Student: This site on a bacterial aryl-sulfate sulfotransferase mixes greasy side chains with charged ones and backbone polar groups. How can an 87-residue minibinder cover the first without stranding the others?

The target is: HVNSVDYDPSDDSIIISSRHQDAVIKICRDKQVKWIMGAHKGWSDKFKDKLLQPVDSKGNKIVCEDEYSKCPGYESDKRGFDWQWTQHTAFRIDSKSTKGEICLSVFDNGETRGIEQPSVAGMMYSREVVYKVNEKTKTGEQIWEYGEGRGSKLYSSVTRLTEY

The starting binder is: MSDIEEILEDEELYDDFVDRIFDFLDYAIEKPKKEPGDPREIFSEVLSSYPFGKTDPHRIVNNFLIKAISSFIESGRYERYLKRVLN

The predicted pose of the binder on its target:
């Protein structure tokens, strides 16, 4: 399993990817956890105010209507957001990020997607995904993805050049 | 329970984790300013100061740091970051 770290020079912080927790975590040099990006289930109470709230492209909160079928990451959820699952890396896209608003490039492996439900074909995919994190409102928006429903994981060199 | 969850829940492990990753970043930035060098040599020097092979609670921190820092260097993020900071 691969973990990663990235450095955010705009506020002297690190962004870590924890593959086993399905989580991306930002930690400041003063040791405050600034935010946690990932599925909310299983986090202890002391971290609940750090969990990012997913939003759609209109800024509406995406909340679970039930534990299984109407949460991000389940097949029946068509609201344009999914978490990363067993992600390999999570890196800040410097050219697309400003202080307080971070664009993250994440490789969403997908292995644990829907792990507490029967896996179905619609859940079995990997993707490249970009999330936009608003650090003031503690929200996360999925603004781009490639891989869901296509089966191809070709990462174009053009896309990588625009990210670096 | 994942390694990072154990680290986050234990104040001593969390302190150790955060202190050591920022010590690495500080050392990895300062050495190239004074003497340009091979990033792999810098990584090796930083890692030599950490205890490995021990079975105490800090072994979880060591294992996480090794994987995360290796990824930071091997992915090219360290080199890209240095170019931005040193310009």
């Amino acid at each position: 399993h691969v973990n990663s770290v990235d450095y955010d020079p705009s506020d002297d912080s690190i962004i870590i990817s924890s593959r086993h927790q399905d989580a991306v975590i930002k930690i400041c040099r003063d040791k405050q956890v600034k935010w946690i990006m990932g599925a909310h289930k299983g986090w202890s109470d002391k971290f609940k105010d750090k969990l990012l709230q997913p939003v759609d492209s209109k800024g509406n909160k995406i909340v679970c209507e039930d534990e299984y079928s109407k949460c991000p990451g389940y097949e029946s959820d068509k609201r344009g957001f999914d978490w990363q699952w067993t992600q390999h890396t999570a890196f800040r896209i410097d050219s697309k990020s400003t202080k307080g608003e971070i664009c993250l490039s994440v490789f969403d492996n997908g292995e644990t997607r829907g792990i507490e439900q029967p896996s179905v074909a619609g859940m079995m995919y990997s993707r490249e995904v970009v999330y936009k994190v608003n650090e003031k409102t503690k929200t996360g928006e999925q603004i781009w993805e490639y891989g869901e429903g296509r089966g191809s994981k070709l990462y174009s060199s053009v896309t990588r050049l625009t990210e670096y | 329970m994942s390694d990072i969850e154990e680290i986050l829940e234990d104040e001593e492990l969390y302190d150790d984790f955060v202190d050591r990753i920022f010590d690495f970043l500080d050392y990895a930035i300062e050495k190239p300013k004074k003497e340009p060098g091979d990033p792999r040599e810098i990584f090796s020097e930083v890692l030599s100061s950490y205890p490995f092979g021990k079975t105490d609670p800090h072994r979880i921190v060591n294992n996480f740091l090794i994987k995360a820092i290796s990824s930071f260097i091997e992915s090219g993020r360290y080199e890209r970051y240095l170019k931005r900071v040193l310009n």

Tutor: We can weigh one replacement at a time against the best design so far. All structures and binding outcomes here are computed, not measured.

Student: The binder's Arg80 forms a salt bridge with the target's Asp94. Does R80K gain affinity?

Tutor: No, predicted affinity is about unchanged, so Arg80 stays. Lysine loses the bridge and only grazes the target's Glu163, suggesting that this pairing is dispensable.

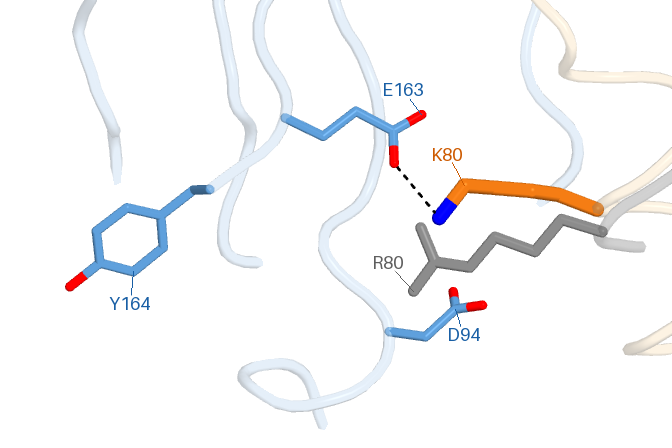
R80K near the target's Asp94, Glu163 and Tyr164, with the old side chain gray, the new one orange and target residues blue. Dashes in these pictures mark polar contacts in a single prediction; the text goes by what most predictions agree on, which may be fewer bonds.

Student: Phe22 lies against the target's Asp12, Ser13, Ile14, Cys28 and Arg29. Would F22Y bind better or worse?

Tutor: Better, by prediction, and it becomes the best design so far. Tyrosine still rests on Ile14, Cys28 and Arg29, and adds hydrogen bonds to the backbone of Asp12 and Arg29. Its hydroxyl probably satisfies polar groups bordering the greasy patch.

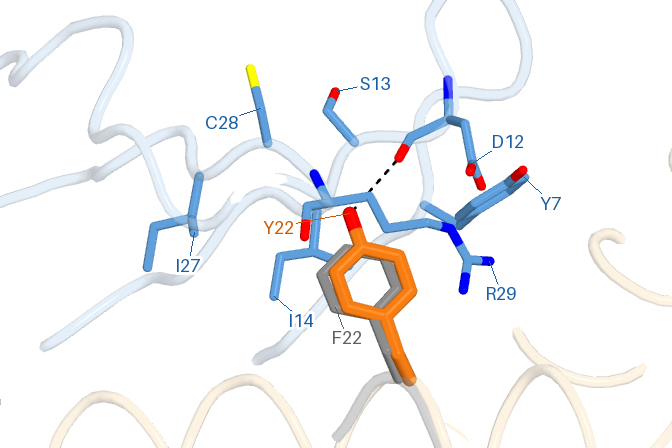
F22Y among the target's Asp12, Ile14, Cys28 and Arg29.

Student: Asp26 pairs with the target's Arg29. What is the effect of D26F?

Tutor: Unfavourable: modelled binding suffers. Phenylalanine finds no lasting contact, so it seems to surrender a salt bridge for nothing.

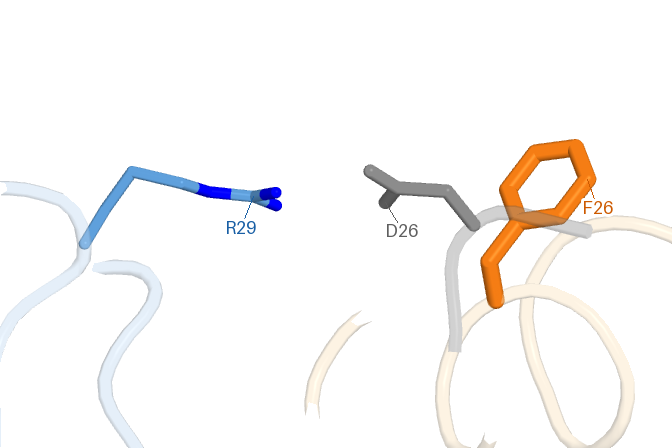
D26F beside the target's Arg29.

Student: Tyr81 rests on the target's Tyr7. Would Y81F be preferred?

Tutor: No, the best design so far is predicted to bind better. Phenylalanine still touches Tyr7, so the contacts don't explain the loss.

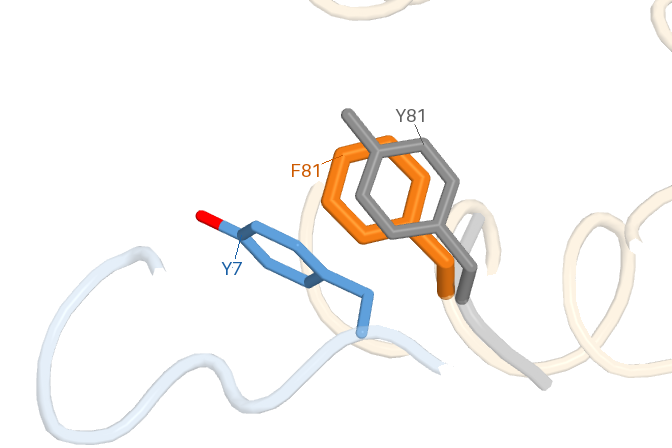
Y81F beside the target's Tyr7.

Student: Ala68 sits against the target's Asn3, Ser4 and Val5. Does A68Q raise affinity?

Tutor: No, it lowers predicted affinity. Glutamine hydrogen-bonds to the backbone of Ser4, but the binder's Phe64 and Phe72 lose contact with Asn3 and Asp6, respectively. A longer side chain may crowd this helix against the target's strand.

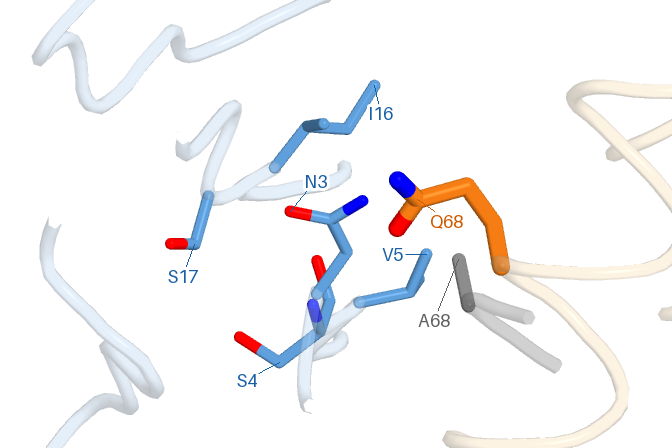
A68Q with the target's Asn3, Ser4 and Val5.

Student: And A68E, at that same spot: better or worse than alanine?

Tutor: Worse, in the model. Glutamate hydrogen-bonds to the target's Asn3 and Ser4 backbone, while the binder's Phe64 leaves the target's Ile16. Both longer replacements gain hydrogen bonds yet lose out, which suggests limited room.

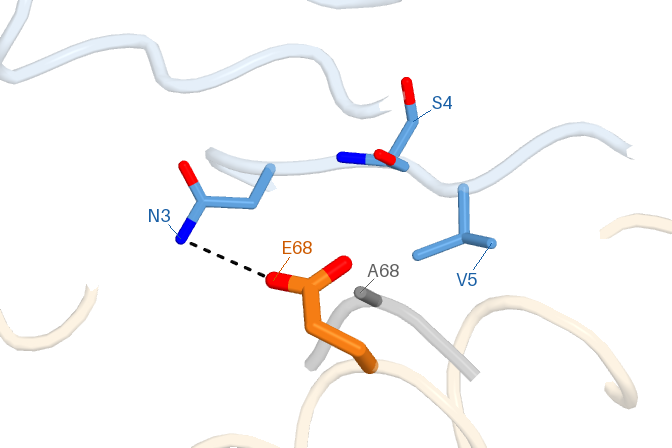
A68E with the target's Asn3, Ser4 and Val5.

Student: Leu8 nestles against the target's Trp43 and Phe47. How does L8F affect binding?

Tutor: It is neutral: predicted binding is unaltered, and leucine stays. The ring keeps Phe47 and trades Trp43 for the target's Ile25 and Ile27, apparently an even exchange of greasy contacts.

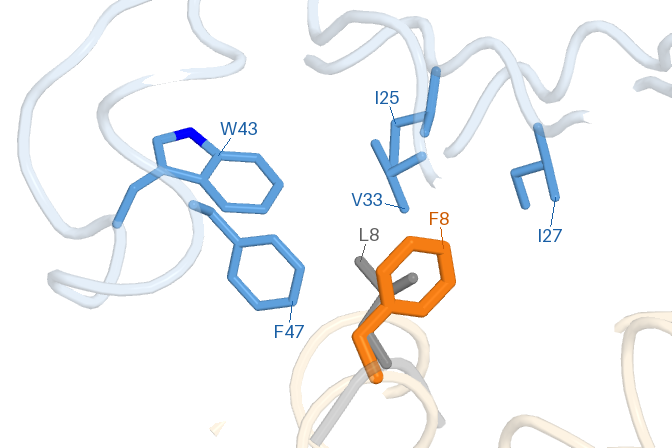
L8F among the target's Ile25, Ile27, Trp43 and Phe47.

Student: Arg77 bridges to the target's Asp6 and Asp94, touches Phe91 and hydrogen-bonds to the backbone of Arg92. Is R77Q preferable?

Tutor: No, neither is expected to bind better, so Arg77 remains. Glutamine keeps only Phe91. However, the binder's Arg80 and Arg84 now pair with Asp6, and Arg80 takes over the backbone bond, so neighbours probably compensate.

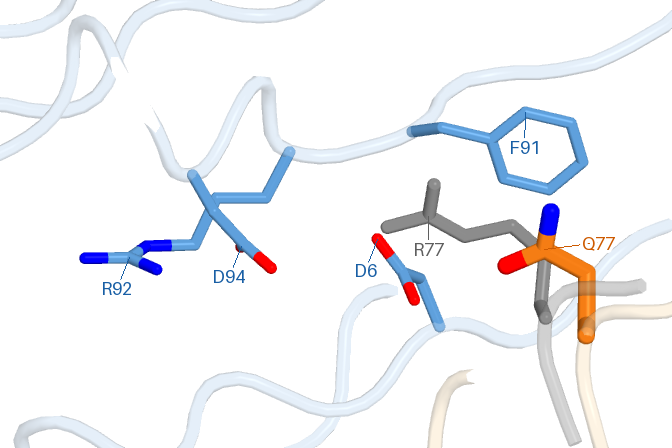
R77Q with the target's Asp6, Phe91, Arg92 and Asp94.

Student: Phe17 leans on the target's Ile16. Does F17W increase affinity?

Tutor: No, predicted affinity falls sharply. Tryptophan touches both Ile16 and Ile27, so its contacts don't account for the drop. Its bulk may strain the fit.

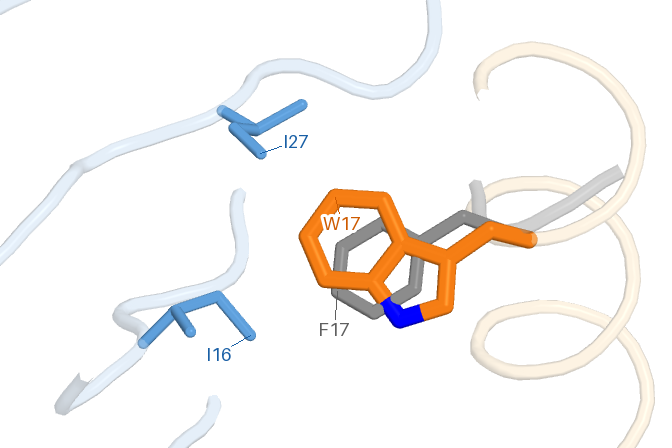
F17W with the target's Ile16 and Ile27.

Student: Back to Leu8, against the target's Trp43 and Phe47. Would L8Q do better or worse?

Tutor: Far worse, by prediction. Glutamine hydrogen-bonds to the target's Gln21 but leaves both rings. Since phenylalanine is tolerated, the position likely needs hydrophobic character more than one exact shape.

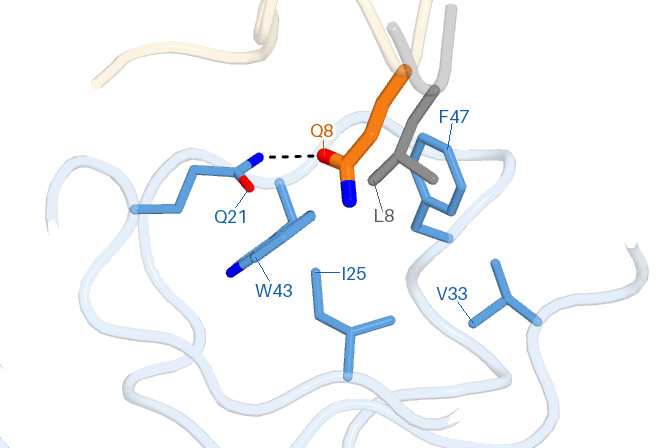
L8Q near the target's Gln21, Trp43 and Phe47.

Student: What does F17Y do, where phenylalanine meets the target's Ile16?

Tutor: It is unfavourable: computed binding suffers, though less than with tryptophan. Tyrosine keeps Ile16, but its hydroxyl finds no partner on the target. Both results suggest a snug, nonpolar space.

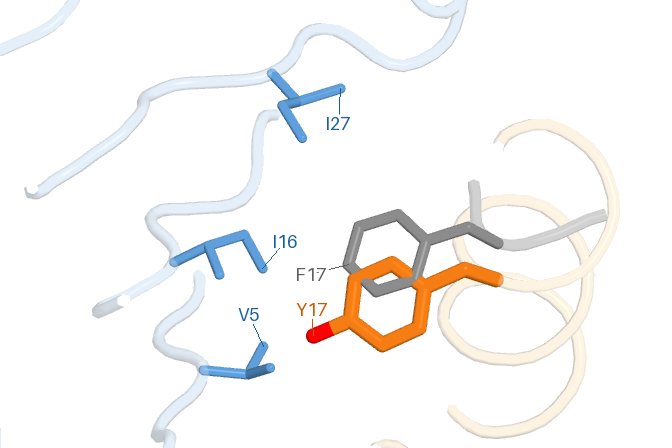
F17Y with the target's Val5, Ile16 and Ile27.

Student: Phe72 covers the target's Val5 and Asp6. Would you choose F72W?

Tutor: No, phenylalanine is predicted to bind better. Tryptophan keeps both contacts and adds a hydrogen bond to Asp6, so the cause is unclear. The larger ring may fit less comfortably.

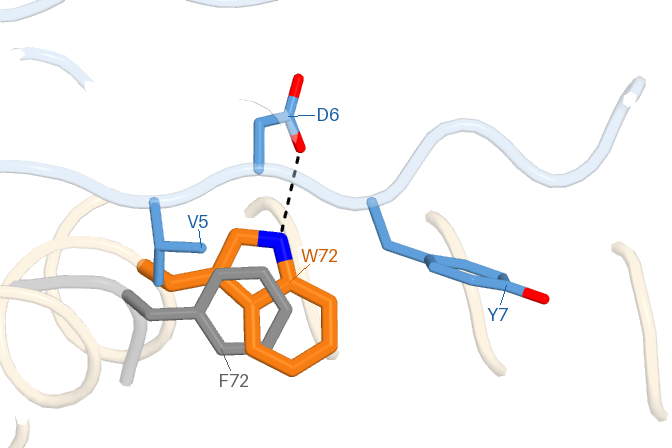
F72W with the target's Val5, Asp6 and Tyr7.

Student: Glu9 hydrogen-bonds to the target's Ser44. Is E9D a gain in affinity?

Tutor: No, modelled affinity is about the same. The shorter aspartate only brushes the target's Ser44, Lys46 and Phe47, so that bond seems to contribute little.

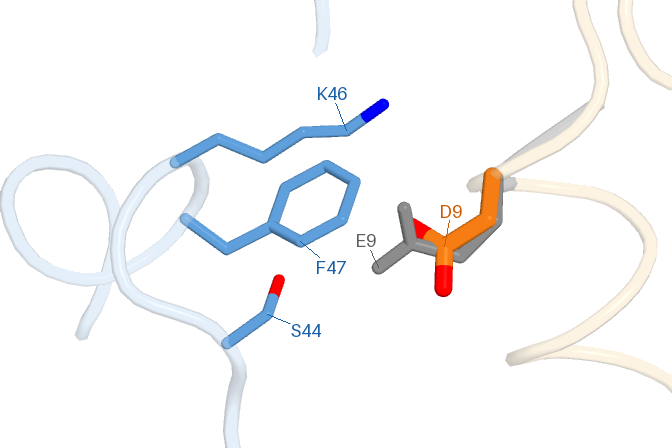
E9D near the target's Ser44, Lys46 and Phe47.

Student: E9K reverses the charge beside the target's Ser44. Better or worse?

Tutor: Neither, in the prediction, and Glu9 stays. Lysine drops the bond and lies against the target's Phe47. Tolerance of either charge suggests a peripheral position.

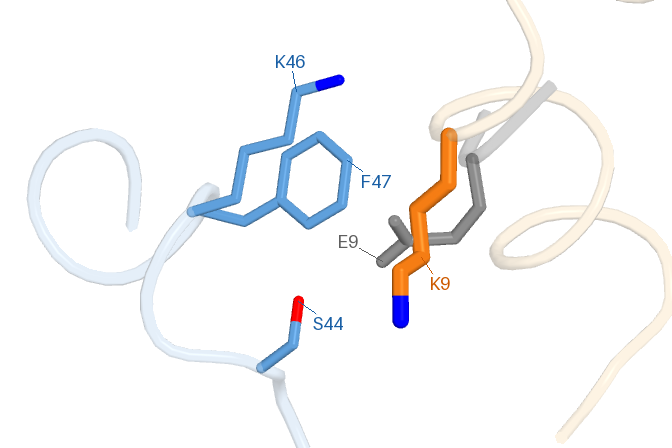
E9K near the target's Ser44, Lys46 and Phe47.

Student: Arg84 touches the target's Pro9, pairs with Asp94 and sits close to Arg92. How would you characterise R84Y?

Tutor: Favourable: predicted binding improves, and this mutant, which also carries F22Y, becomes the best design so far. Tyrosine rests on Pro9 and Asp94 and hydrogen-bonds to the latter. Removing a positive charge beside Arg92 may help, although the binder's Arg80 now approaches that residue while gaining bonds to the target's Asp6 and Tyr7 backbone.

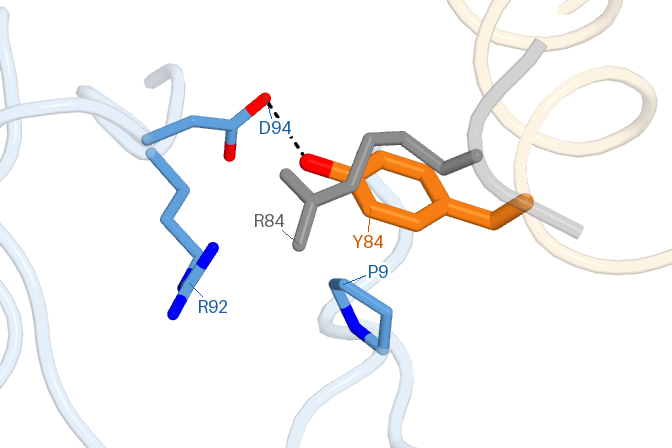
R84Y with the target's Pro9, Arg92 and Asp94.

Student: Ser71 only skims the target's Asn3 and Ser4. Would S71N be preferred?

Tutor: No, neither is predicted to bind better, so serine stays. Asparagine brushes those residues plus Thr89 and Phe91, apparently too lightly to matter.

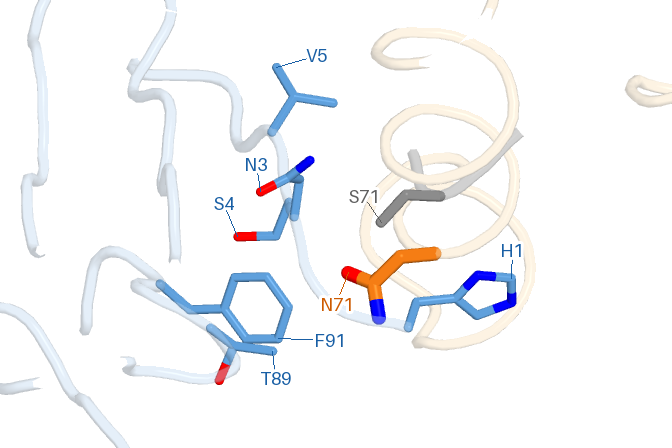
S71N near the target's Asn3, Ser4, Thr89 and Phe91.

Student: Leu25 makes only faint contact with the target's Tyr7 and Ile14. Does L25Y improve affinity?

Tutor: No, it reduces expected affinity. Tyrosine settles on Ile14 without hydrogen-bonding to the target. The contacts offer no clear explanation.

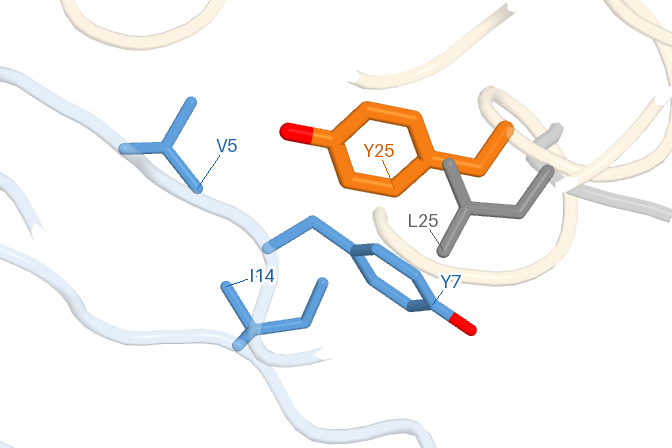
L25Y with the target's Val5, Tyr7 and Ile14.

Student: Which design is best overall?

Tutor: F22Y+R84Y, which has a confidently modelled interface and is predicted to bind better than the start.

Its sequence is: MSDIEEILEDEELYDDFVDRIYDFLDYAIEKPKKEPGDPREIFSEVLSSYPFGKTDPHRIVNNFLIKAISSFIESGRYERYLKYVLN

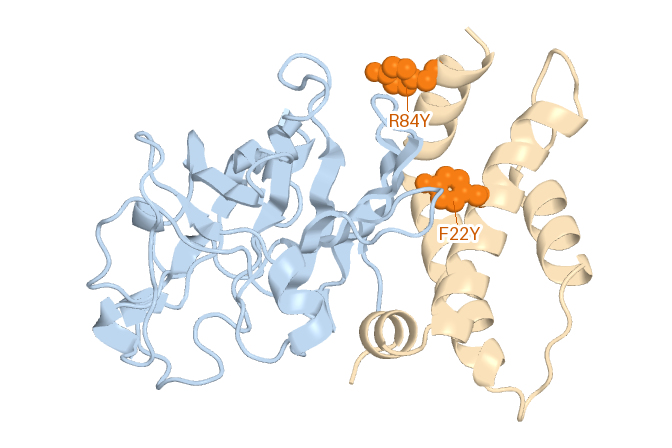
The final complex, with the target pale blue, the binder pale orange and the side chains changed by F22Y+R84Y as orange spheres.

Student: So what does this target want from a binder?

Tutor: The predictions favor well-fitted hydrophobic side chains over its greasy patches: leucine or phenylalanine at binder position 8, by the target's Phe47; Phe17 on Ile16; and Phe72 on Val5. They favor tyrosine at 22 and 84, where a ring can pack while its hydroxyl reaches the target's backbone or Asp94.

They also favor keeping the binder's Asp26 paired with the target's Arg29, a small residue at 68, Leu25 and Tyr81. Positions 9, 71, 77 and 80 tolerate the single replacements tried.

What they disfavor is glutamine at 8, larger rings at 17 and 72, and long polar side chains at 68. A new hydrogen bond seems to pay only when the side chain also fits and preserves the packing around it.